Side-chain swaps in a nanobody against a gamma-glutamylcyclotransferase family protein

The target is a gamma-glutamylcyclotransferase family protein from Salinisphaera shabanensis: MHQVFVYGTLRPGGRNHHFMATATHLGAYTTPAAFTLLDTGPYPAALDEGKTALVGDVFTVDDDTFAALDRLEDYPVHYTRRKLATDYGDAWVYLWIAAQDPTWPVIDHGDWCRHMREHSDNS

The starting binder is a nanobody, numbered sequentially along its chain: QVQLQESGGGLVQAGGSLRLSCAASGRTSGIIAYAWFRQTPGKEREFVAAIFTGIGIKLYADSVKGRLTISRGNAKNTVSLQMNVLKPDDTAVYYCAAFGTRPVDDYDYWGQGTQVTVSS

Co-folded model of the target and the binder:
């Protein structure tokens, strides 16, 4: 079993959440203000630097689910992962390491799901 | 662009079996996973199973473990769902879906669905 902190499309209500079908949700968590969250369009990219706290959720996943997440995140090419201390213990977080597009907006409040709701309401 | 075509649905008595197939065509090289979802009227679409290409990892919803099996067909982008010991609650439209890796353009492709009806 592995603990994973997710801040993007894998969160409850996110379009890829079905890959967490057998995962156990431990709870919501907001990281220290040490990241930058970028909007790539279809998904977020968090950088391991900056002044933003990431809003997310911590899950326990089995080995098969963890391997599937590595494939979805294209680890270790586009995302890397490291351990992050949370209220639920250490959890893996996926962090963007590929080239950045300078046109990607910054999500200053750190909450991808809120960001997506606010932009879909302005259709 | 990817097109998905489901087949194999139909009417079956409870306790029976069906095998669903999905054939993918078009630009399939970016696909990392195929999945089956199902939907009953008045409910949201429910994840059933997924299979990841290359490494062959399979994921199942708890409601179907041990009864339904996802597998790759041939190497030509075909996926199957073997459905055993069917129950009336398995009655639904079954959809094939395909997912790509980041940072591809579109991660979700869907078929039109195939009806499975399980009579008691």
């Amino acid at each position: 079993m592995h603990q994973v902190f997710v801040y993007g499309t894998l969160r409850p209500g996110g379009r890829n959440h079905h890959f967490m079908a057998t995962a156990t949700h431990l709870g919501a968590y907001t990281t220290p203000a040490a990241f930058t969250l970028l909007d790539t369009g279809p998904y977020p990219a968090a950088l391991d630097e900056g002044k933003t706290a990431l809003v997310g959720d911590v899950f326990t996943v089995d080995d098969d689910t963890f391997a599937a997440l590595d494939r979805l995140e294209d680890y270790p090419v586009h995302y890397t992962r490291r351990k992050l201390a949370t209220d639920y213990g250490d959890a893996w977080v996926y962090l963007w390491i590929a080239a950045q597009d300078p046109t990607w907006p910054v999500i200053d409040h750190g909450d991808w799901c809120r960001h997506m709701r606010e932009h879909s309401d302005n259709s | 662009q990817v097109q998905l075509q489901e087949s194999g649905g139909g009417l079956v008595q409870a306790g029976g079996s069906l095998r669903l197939s999905c054939a993918a065509s078009g630009r399939t090289s970016g696909i990392i996973a195929y999945a089956w979802f199902r939907q009953t009227p008045g409910k949201e679409r429910e994840f059933v199973a997924a299979i990841f290409t290359g490494i062959g990892i399979k994921l199942y919803a708890d409601s179907v473990k041990g009864r339904l099996t996802i597998s790759r067909g041939n190497a030509k982008n075909t996926v199957s769902l073997q459905m055993n010991v069917l129950k009336p609650d398995d009655t639904a439209v079954y959809y094939c879906a395909a997912f790509g890796t980041r940072p591809v353009d579109d991660y979700d492709y869907w078929g039109q669905g195939t009806q499975v009806t399980v009579s008691s």

All structures and binding effects here are computed predictions, with no experimental measurements behind them.

Q: With the starting design as the template, how would D108W in CDR3 change the interaction with the target?

A: It likely wouldn't change the predicted binding. Asp108 forms a salt bridge with the target's Arg15, whereas tryptophan hydrogen-bonds to target Asn16 and rests against Phe19. The binder's Phe99 also gains contact with target Asn16 and Leu72, and its Asp106 gains a backbone hydrogen bond to Arg15. These additions may simply offset the lost salt bridge. Asp108 stays.

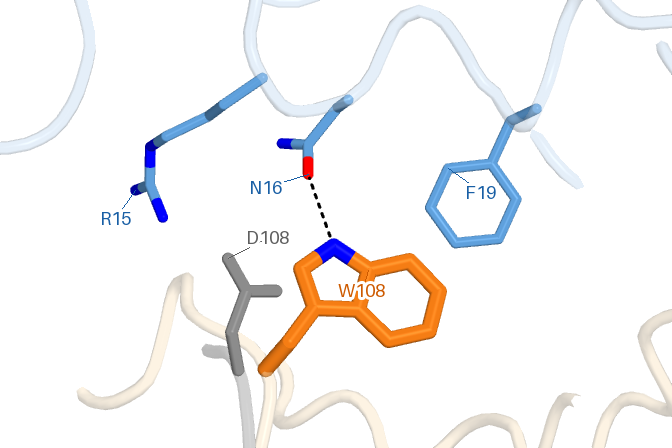
D108W beside target Arg15, Asn16 and Phe19, with the old side chain gray, the new one orange and target residues blue. Dashes in these pictures mark polar contacts in a single prediction; the text counts only contacts that most of the models share.

Q: Does K58R in CDR2, combined with D108S in CDR3, raise, lower or preserve binding?

A: It is predicted to preserve it. Lys58 only grazes the target's Asp64, and arginine finds no lasting partner. Serine gives up the salt bridge to target Arg15 without replacing it, which suggests that this bridge is dispensable. Neither swap is kept.

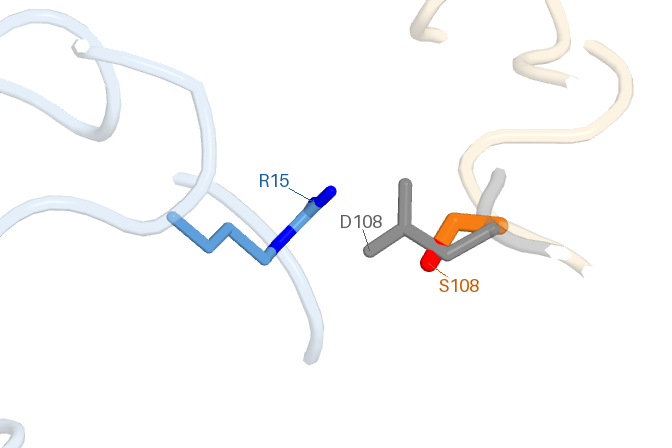
D108S with the target's Arg15.

Q: Is the candidate carrying F52Y in CDR2 affinity-enhancing, affinity-reducing or neutral?

A: Strongly affinity-reducing, by prediction. Phe52 lies against the target's helical residues Phe19, Ala68 and Arg71. With tyrosine, the binder cannot be placed reliably, so its new contacts are unknown. The added hydroxyl may be hard to accommodate in a snug, largely nonpolar site. Phe52 stays.

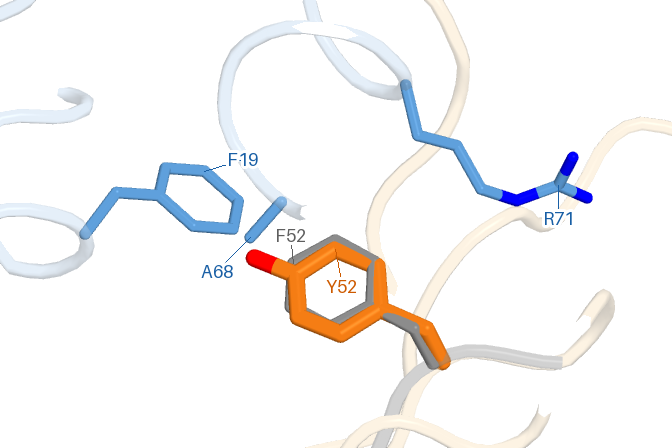
F52Y with the target's Phe19, Ala68 and Arg71.

Q: How would R102E in CDR3 alter the interaction?

A: It is predicted to strengthen it. Arg102 hydrogen-bonds to the target's Thr9, leans on Tyr43 and forms a salt bridge with Glu73. Glutamate hydrogen-bonds to both Thr9 and Asn16, fits against Thr9, Tyr43 and Leu72, and makes a backbone-to-backbone hydrogen bond with Leu72. The binder's Pro103 adds a backbone hydrogen bond to target Tyr43 and contact with Glu73 and Trp96.

The shorter side chain may let the loop settle closer, outweighing the cost of a negative charge near Glu73. This candidate becomes the template.

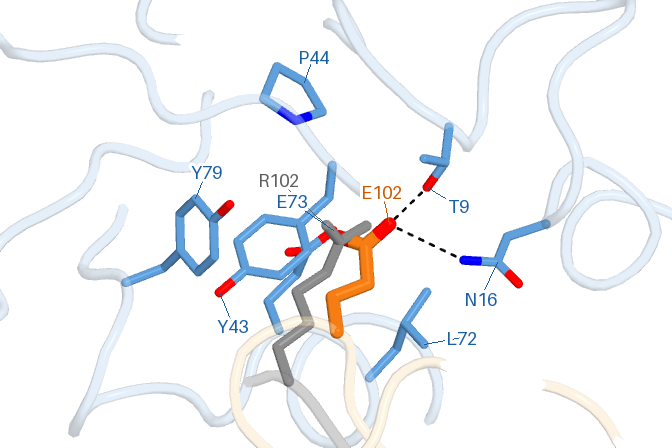
R102E among the target's Thr9, Asn16, Tyr43, Leu72 and Glu73.

Q: Do T101S and V104F together, both in CDR3, raise, lower or preserve binding?

A: They raise predicted binding. Thr101 only brushes the target's Arg71 and Leu72, while the smaller serine settles against Leu72. Phenylalanine turns Val104's faint contact with target Asp74 and His78 into steady packing, although the binder's Pro103 loses its hydrogen bond to target Tyr43. A closer fit is a plausible cause, but neither swap can be credited alone. Both enter the template.

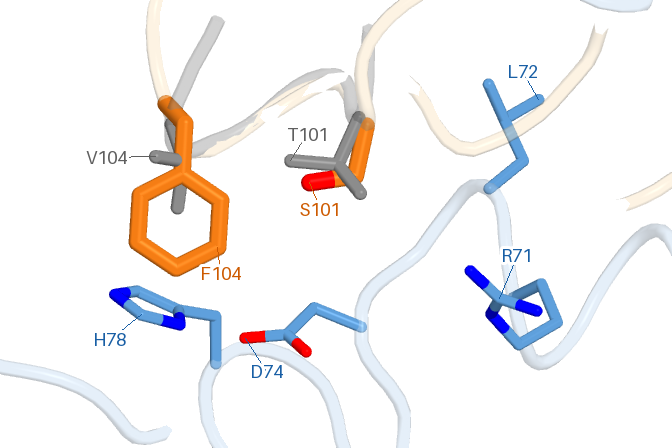
T101S and V104F with the target's Arg71, Leu72, Asp74 and His78.

Q: How is K58T in CDR2 classified: affinity-enhancing, affinity-reducing or neutral?

A: Neutral, as modelled. Lysine hardly reaches the target's Asp64, and threonine makes no stable contact. As with arginine earlier, the position appears to contribute little. The template is unchanged.

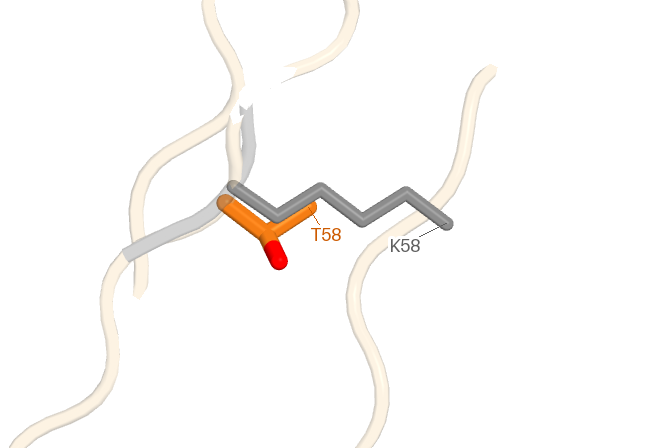
K58T, with no target residue near enough to draw.

Q: What would E102Y in CDR3 do to the interaction?

A: It is expected to weaken it. Tyrosine keeps the hydrogen bonds to the target's Thr9 and the Leu72 backbone, and lies against Tyr43, Leu72, Glu73 and Tyr79. However, the bond to Asn16 disappears, and the binder's Phe104 loses its packing against target His78. The large ring may displace the loop even while reaching new neighbors. Glu102 stays.

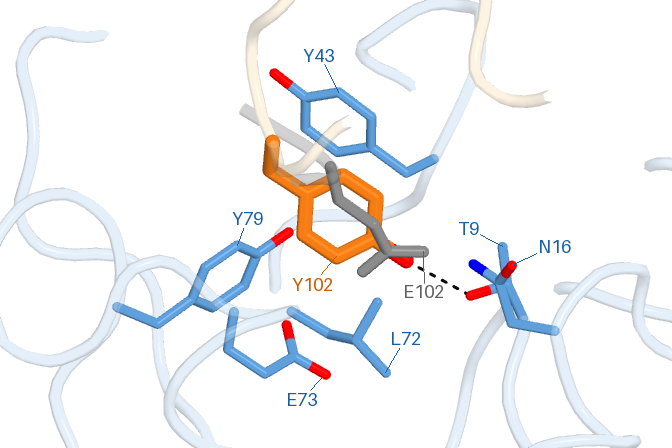
E102Y with the target's Thr9, Asn16, Tyr43, Leu72, Glu73 and Tyr79.

Q: Does G100D in CDR3 raise, lower or preserve binding?

A: It lowers predicted binding sharply. Gly100 just skims the target's Leu72, and aspartate finds no steady partner. The binder's Glu102 loses its hydrogen bonds to target Thr9 and Asn16 and its contact with Tyr43. New packing by binder Phe52 on target Leu72, and binder Leu59 on target Thr65 and Ala68, does not compensate. Glycine, having no side chain, probably permits a loop shape that aspartate disturbs. Gly100 stays.

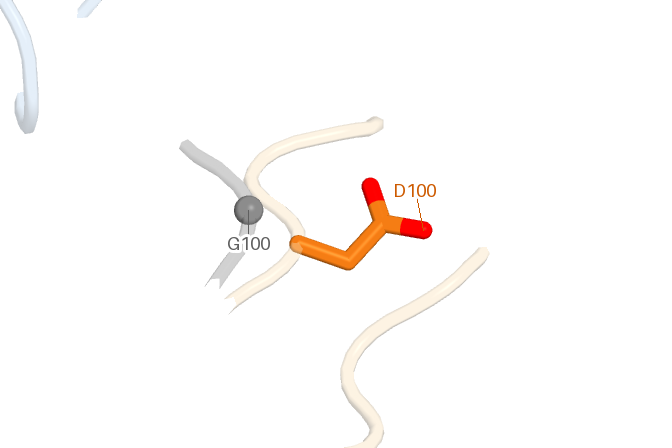
G100D, with no target residue within drawing range.

Q: Is the candidate with T53L in CDR2 and F104V in CDR3 affinity-enhancing, affinity-reducing or neutral?

A: It is computed to be neutral. Thr53 hydrogen-bonds to the target's Arg71 through backbone and side chain, while leucine scarcely meets it. Valine loosens the contact with target Asp74 and His78. A new salt bridge from binder Asp106 to target Arg15 may compensate, or the lost contacts may matter little. Neither swap is kept.

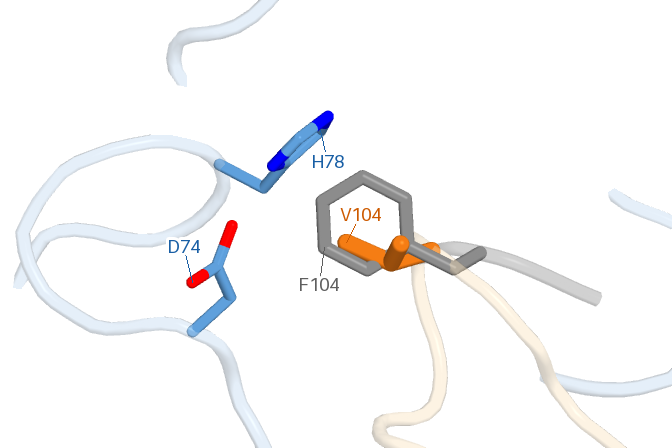
F104V with the target's Asp74 and His78.

Q: How would G54D in CDR2 change the interaction?

A: It would strengthen it, according to the prediction. Gly54 has only a glancing contact with the target's Arg71. Aspartate lies against that arginine and forms a salt bridge with it. Unlike at position 100, the added acid has a positive partner within reach, which likely explains the gain. Asp54 joins the template.

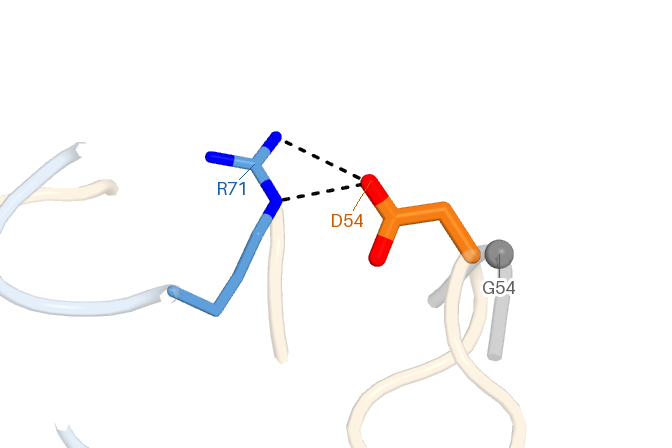
G54D with the target's Arg71.

Q: Does F52H in CDR2 raise, lower or preserve binding?

A: It greatly lowers predicted binding. Phenylalanine nestles among the target's Phe19, Ala68 and Arg71, but the histidine candidate yields no trustworthy arrangement of the complex. Histidine is smaller than phenylalanine and tyrosine larger, yet both are more polar, so the site seems to want a nonpolar ring. Phe52 stays.

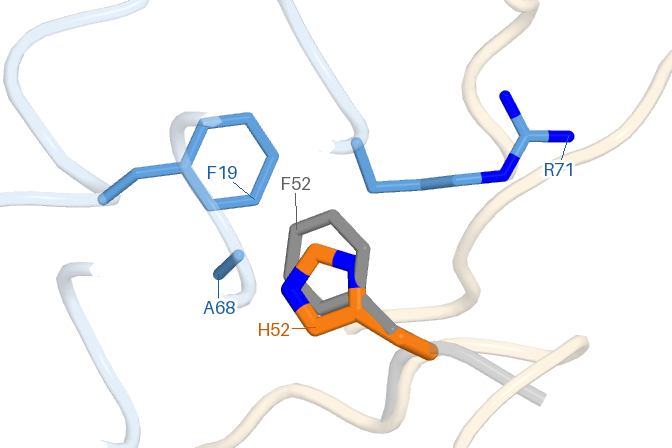
F52H laid onto the earlier design's pose, with the target's Phe19, Ala68 and Arg71.

Q: Does Y107R in CDR3 count as affinity-enhancing, affinity-reducing or neutral?

A: Neutral, by prediction. Tyrosine and arginine both make only marginal contact with the target's Arg15, perhaps too little for the new positive charge to matter. The binder's Ser101 loses its packing against target Leu72 at no evident cost. Tyr107 stays.

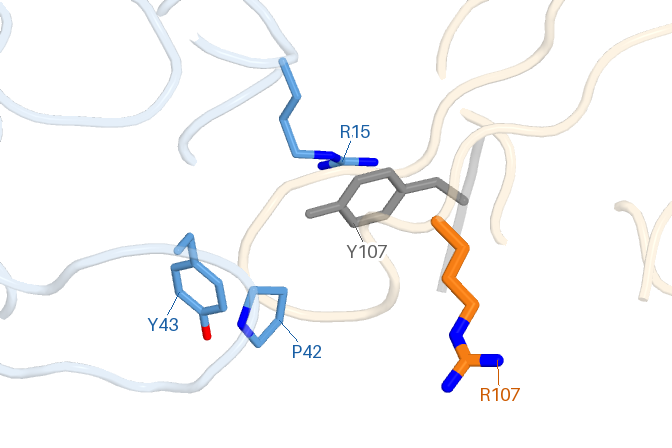
Y107R with the target's Arg15, Pro42 and Tyr43.

Q: How would I57V in CDR2, paired with F104V in CDR3, affect the interaction?

A: It likely wouldn't change the modelled binding. Ile57 touches the target's Asp64 and Ala67, while the shorter valine reaches only Asp64. Val104 largely lets go of target His78, and binder Asp106 gains contact with target Tyr43. Phe104 has now been removed in two pairings without a clear penalty, hinting that its ring is optional. The template is unchanged.

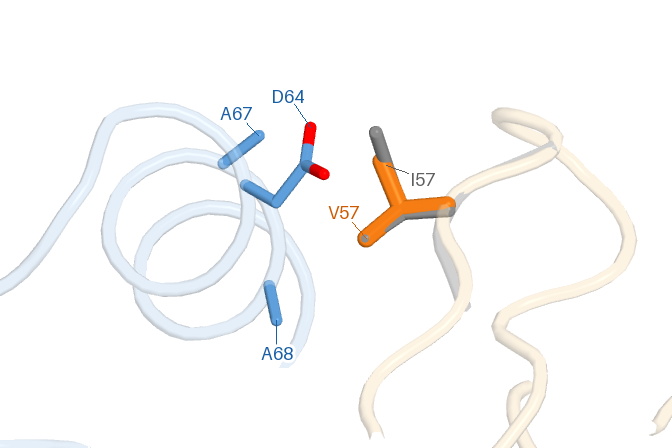
I57V with the target's Asp64, Ala67 and Ala68.

Q: Does I55W in CDR2 raise, lower or preserve binding?

A: It is predicted to lower it. Both isoleucine and tryptophan rest on the target's Arg71, so the contacts do not explain the loss. Ile55 stays.

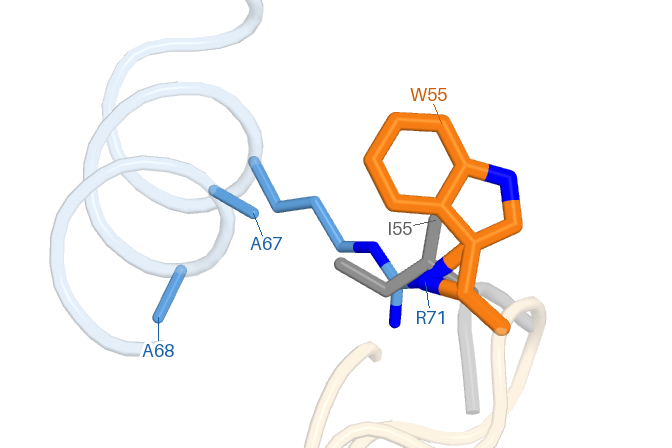
I55W with the target's Ala67, Ala68 and Arg71.

Q: Is I32Y in CDR1 affinity-enhancing, affinity-reducing or neutral?

A: Affinity-reducing, as computed. In this template Ile32 lies against the target's Arg71, and tyrosine reaches Leu72 as well. Binder Asp106 gains contact with target Tyr43, but binder Ser101 comes away from Leu72, and binder Glu102 loses its hydrogen bond and packing with target Thr9. The larger ring may crowd CDR3 out of position. Ile32 stays.

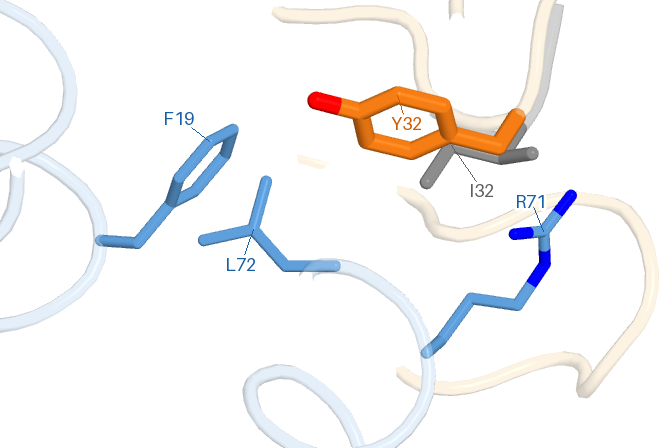
I32Y with the target's Phe19, Arg71 and Leu72.

Q: How would E102I and D106G together, both in CDR3, change the interaction?

A: They are expected to leave it about the same. Isoleucine loses glutamate's hydrogen bonds to the target's Thr9 and Asn16, but removes the like charge near Glu73. It retains contact with Tyr43 and Leu72, including the backbone bond to Leu72. Asp106 has no steady partner, whereas glycine makes a backbone hydrogen bond to target Arg15. The binder's Ile32 and Phe52 also gain contact with Leu72.

Gains and losses may cancel. At least alongside Gly106, position 102 does not seem to need a charge. Neither swap is kept.

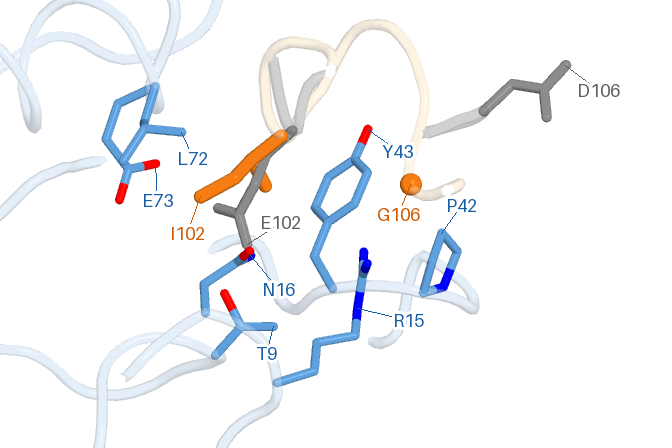
E102I and D106G with the target's Thr9, Arg15, Asn16, Tyr43, Leu72 and Glu73.

Q: Does D105N in CDR3 raise, lower or preserve binding?

A: It preserves predicted binding. Asp105 has no lasting contact, while asparagine makes a backbone hydrogen bond to the target's Arg15. Meanwhile, binder Ser101 loses its packing against target Leu72. Once again, a new bond to Arg15 comes with no net benefit. Asp105 stays.

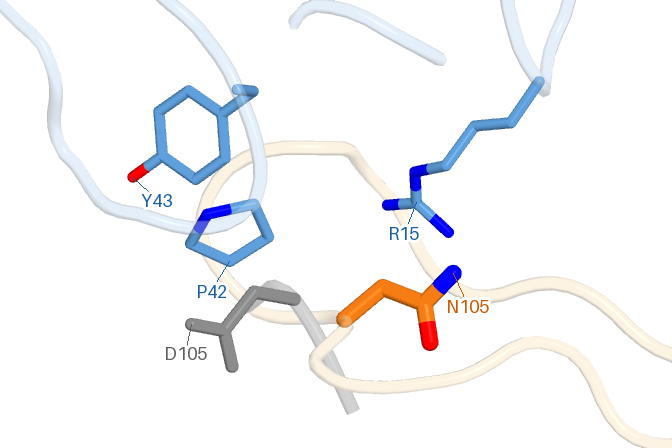
D105N with the target's Arg15, Pro42 and Tyr43.

The best design overall carries G54D, T101S, R102E and V104F. It is predicted to bind far better than the starting nanobody, and its interface is modelled with confidence.

Its sequence is: QVQLQESGGGLVQAGGSLRLSCAASGRTSGIIAYAWFRQTPGKEREFVAAIFTDIGIKLYADSVKGRLTISRGNAKNTVSLQMNVLKPDDTAVYYCAAFGSEPFDDYDYWGQGTQVTVSS

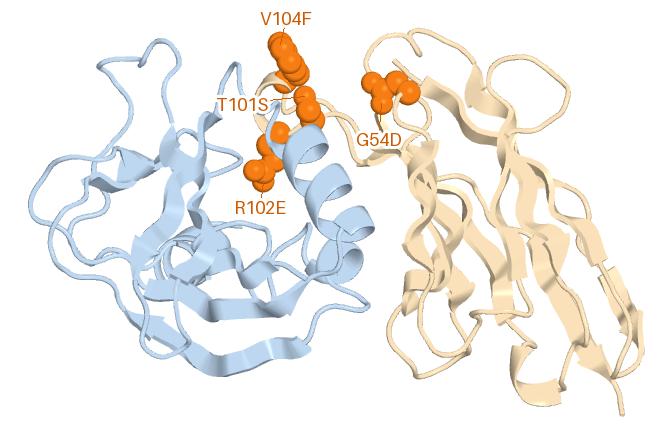
The whole final complex, with the target pale blue, the binder pale orange and side chains that differ from the start as orange spheres.

Against the target's helices, the predictions favor a nonpolar surface. The binder's Phe52 is the clearest requirement, sitting among target Phe19, Ala68 and Arg71. Binder Phe37, Phe47, Leu59 and Phe99 together cover target His18, Phe19, Ala21 and Asp64, though no swap tests them. Around target Arg71, the favored arrangement is an aspartate at binder position 54, supported by isoleucines at 32 and 55.

In CDR3, the predictions favor glycine at 100 and a medium-sized residue at 102 that fits against target Tyr43 and Leu72 and bonds to the Leu72 backbone. Glutamate does better there than arginine or tyrosine, and isoleucine matches it when paired with Gly106. Ser101 and Phe104 help as a pair, though their separate contributions remain unresolved.

The swaps to avoid, by these predictions, are polar rings at 52, aspartate at 100, and bulky aromatics at 32, 55 or 102. Those tried at 58 and at 105 through 108 make little difference, even when they make or break a bond to the target's Arg15.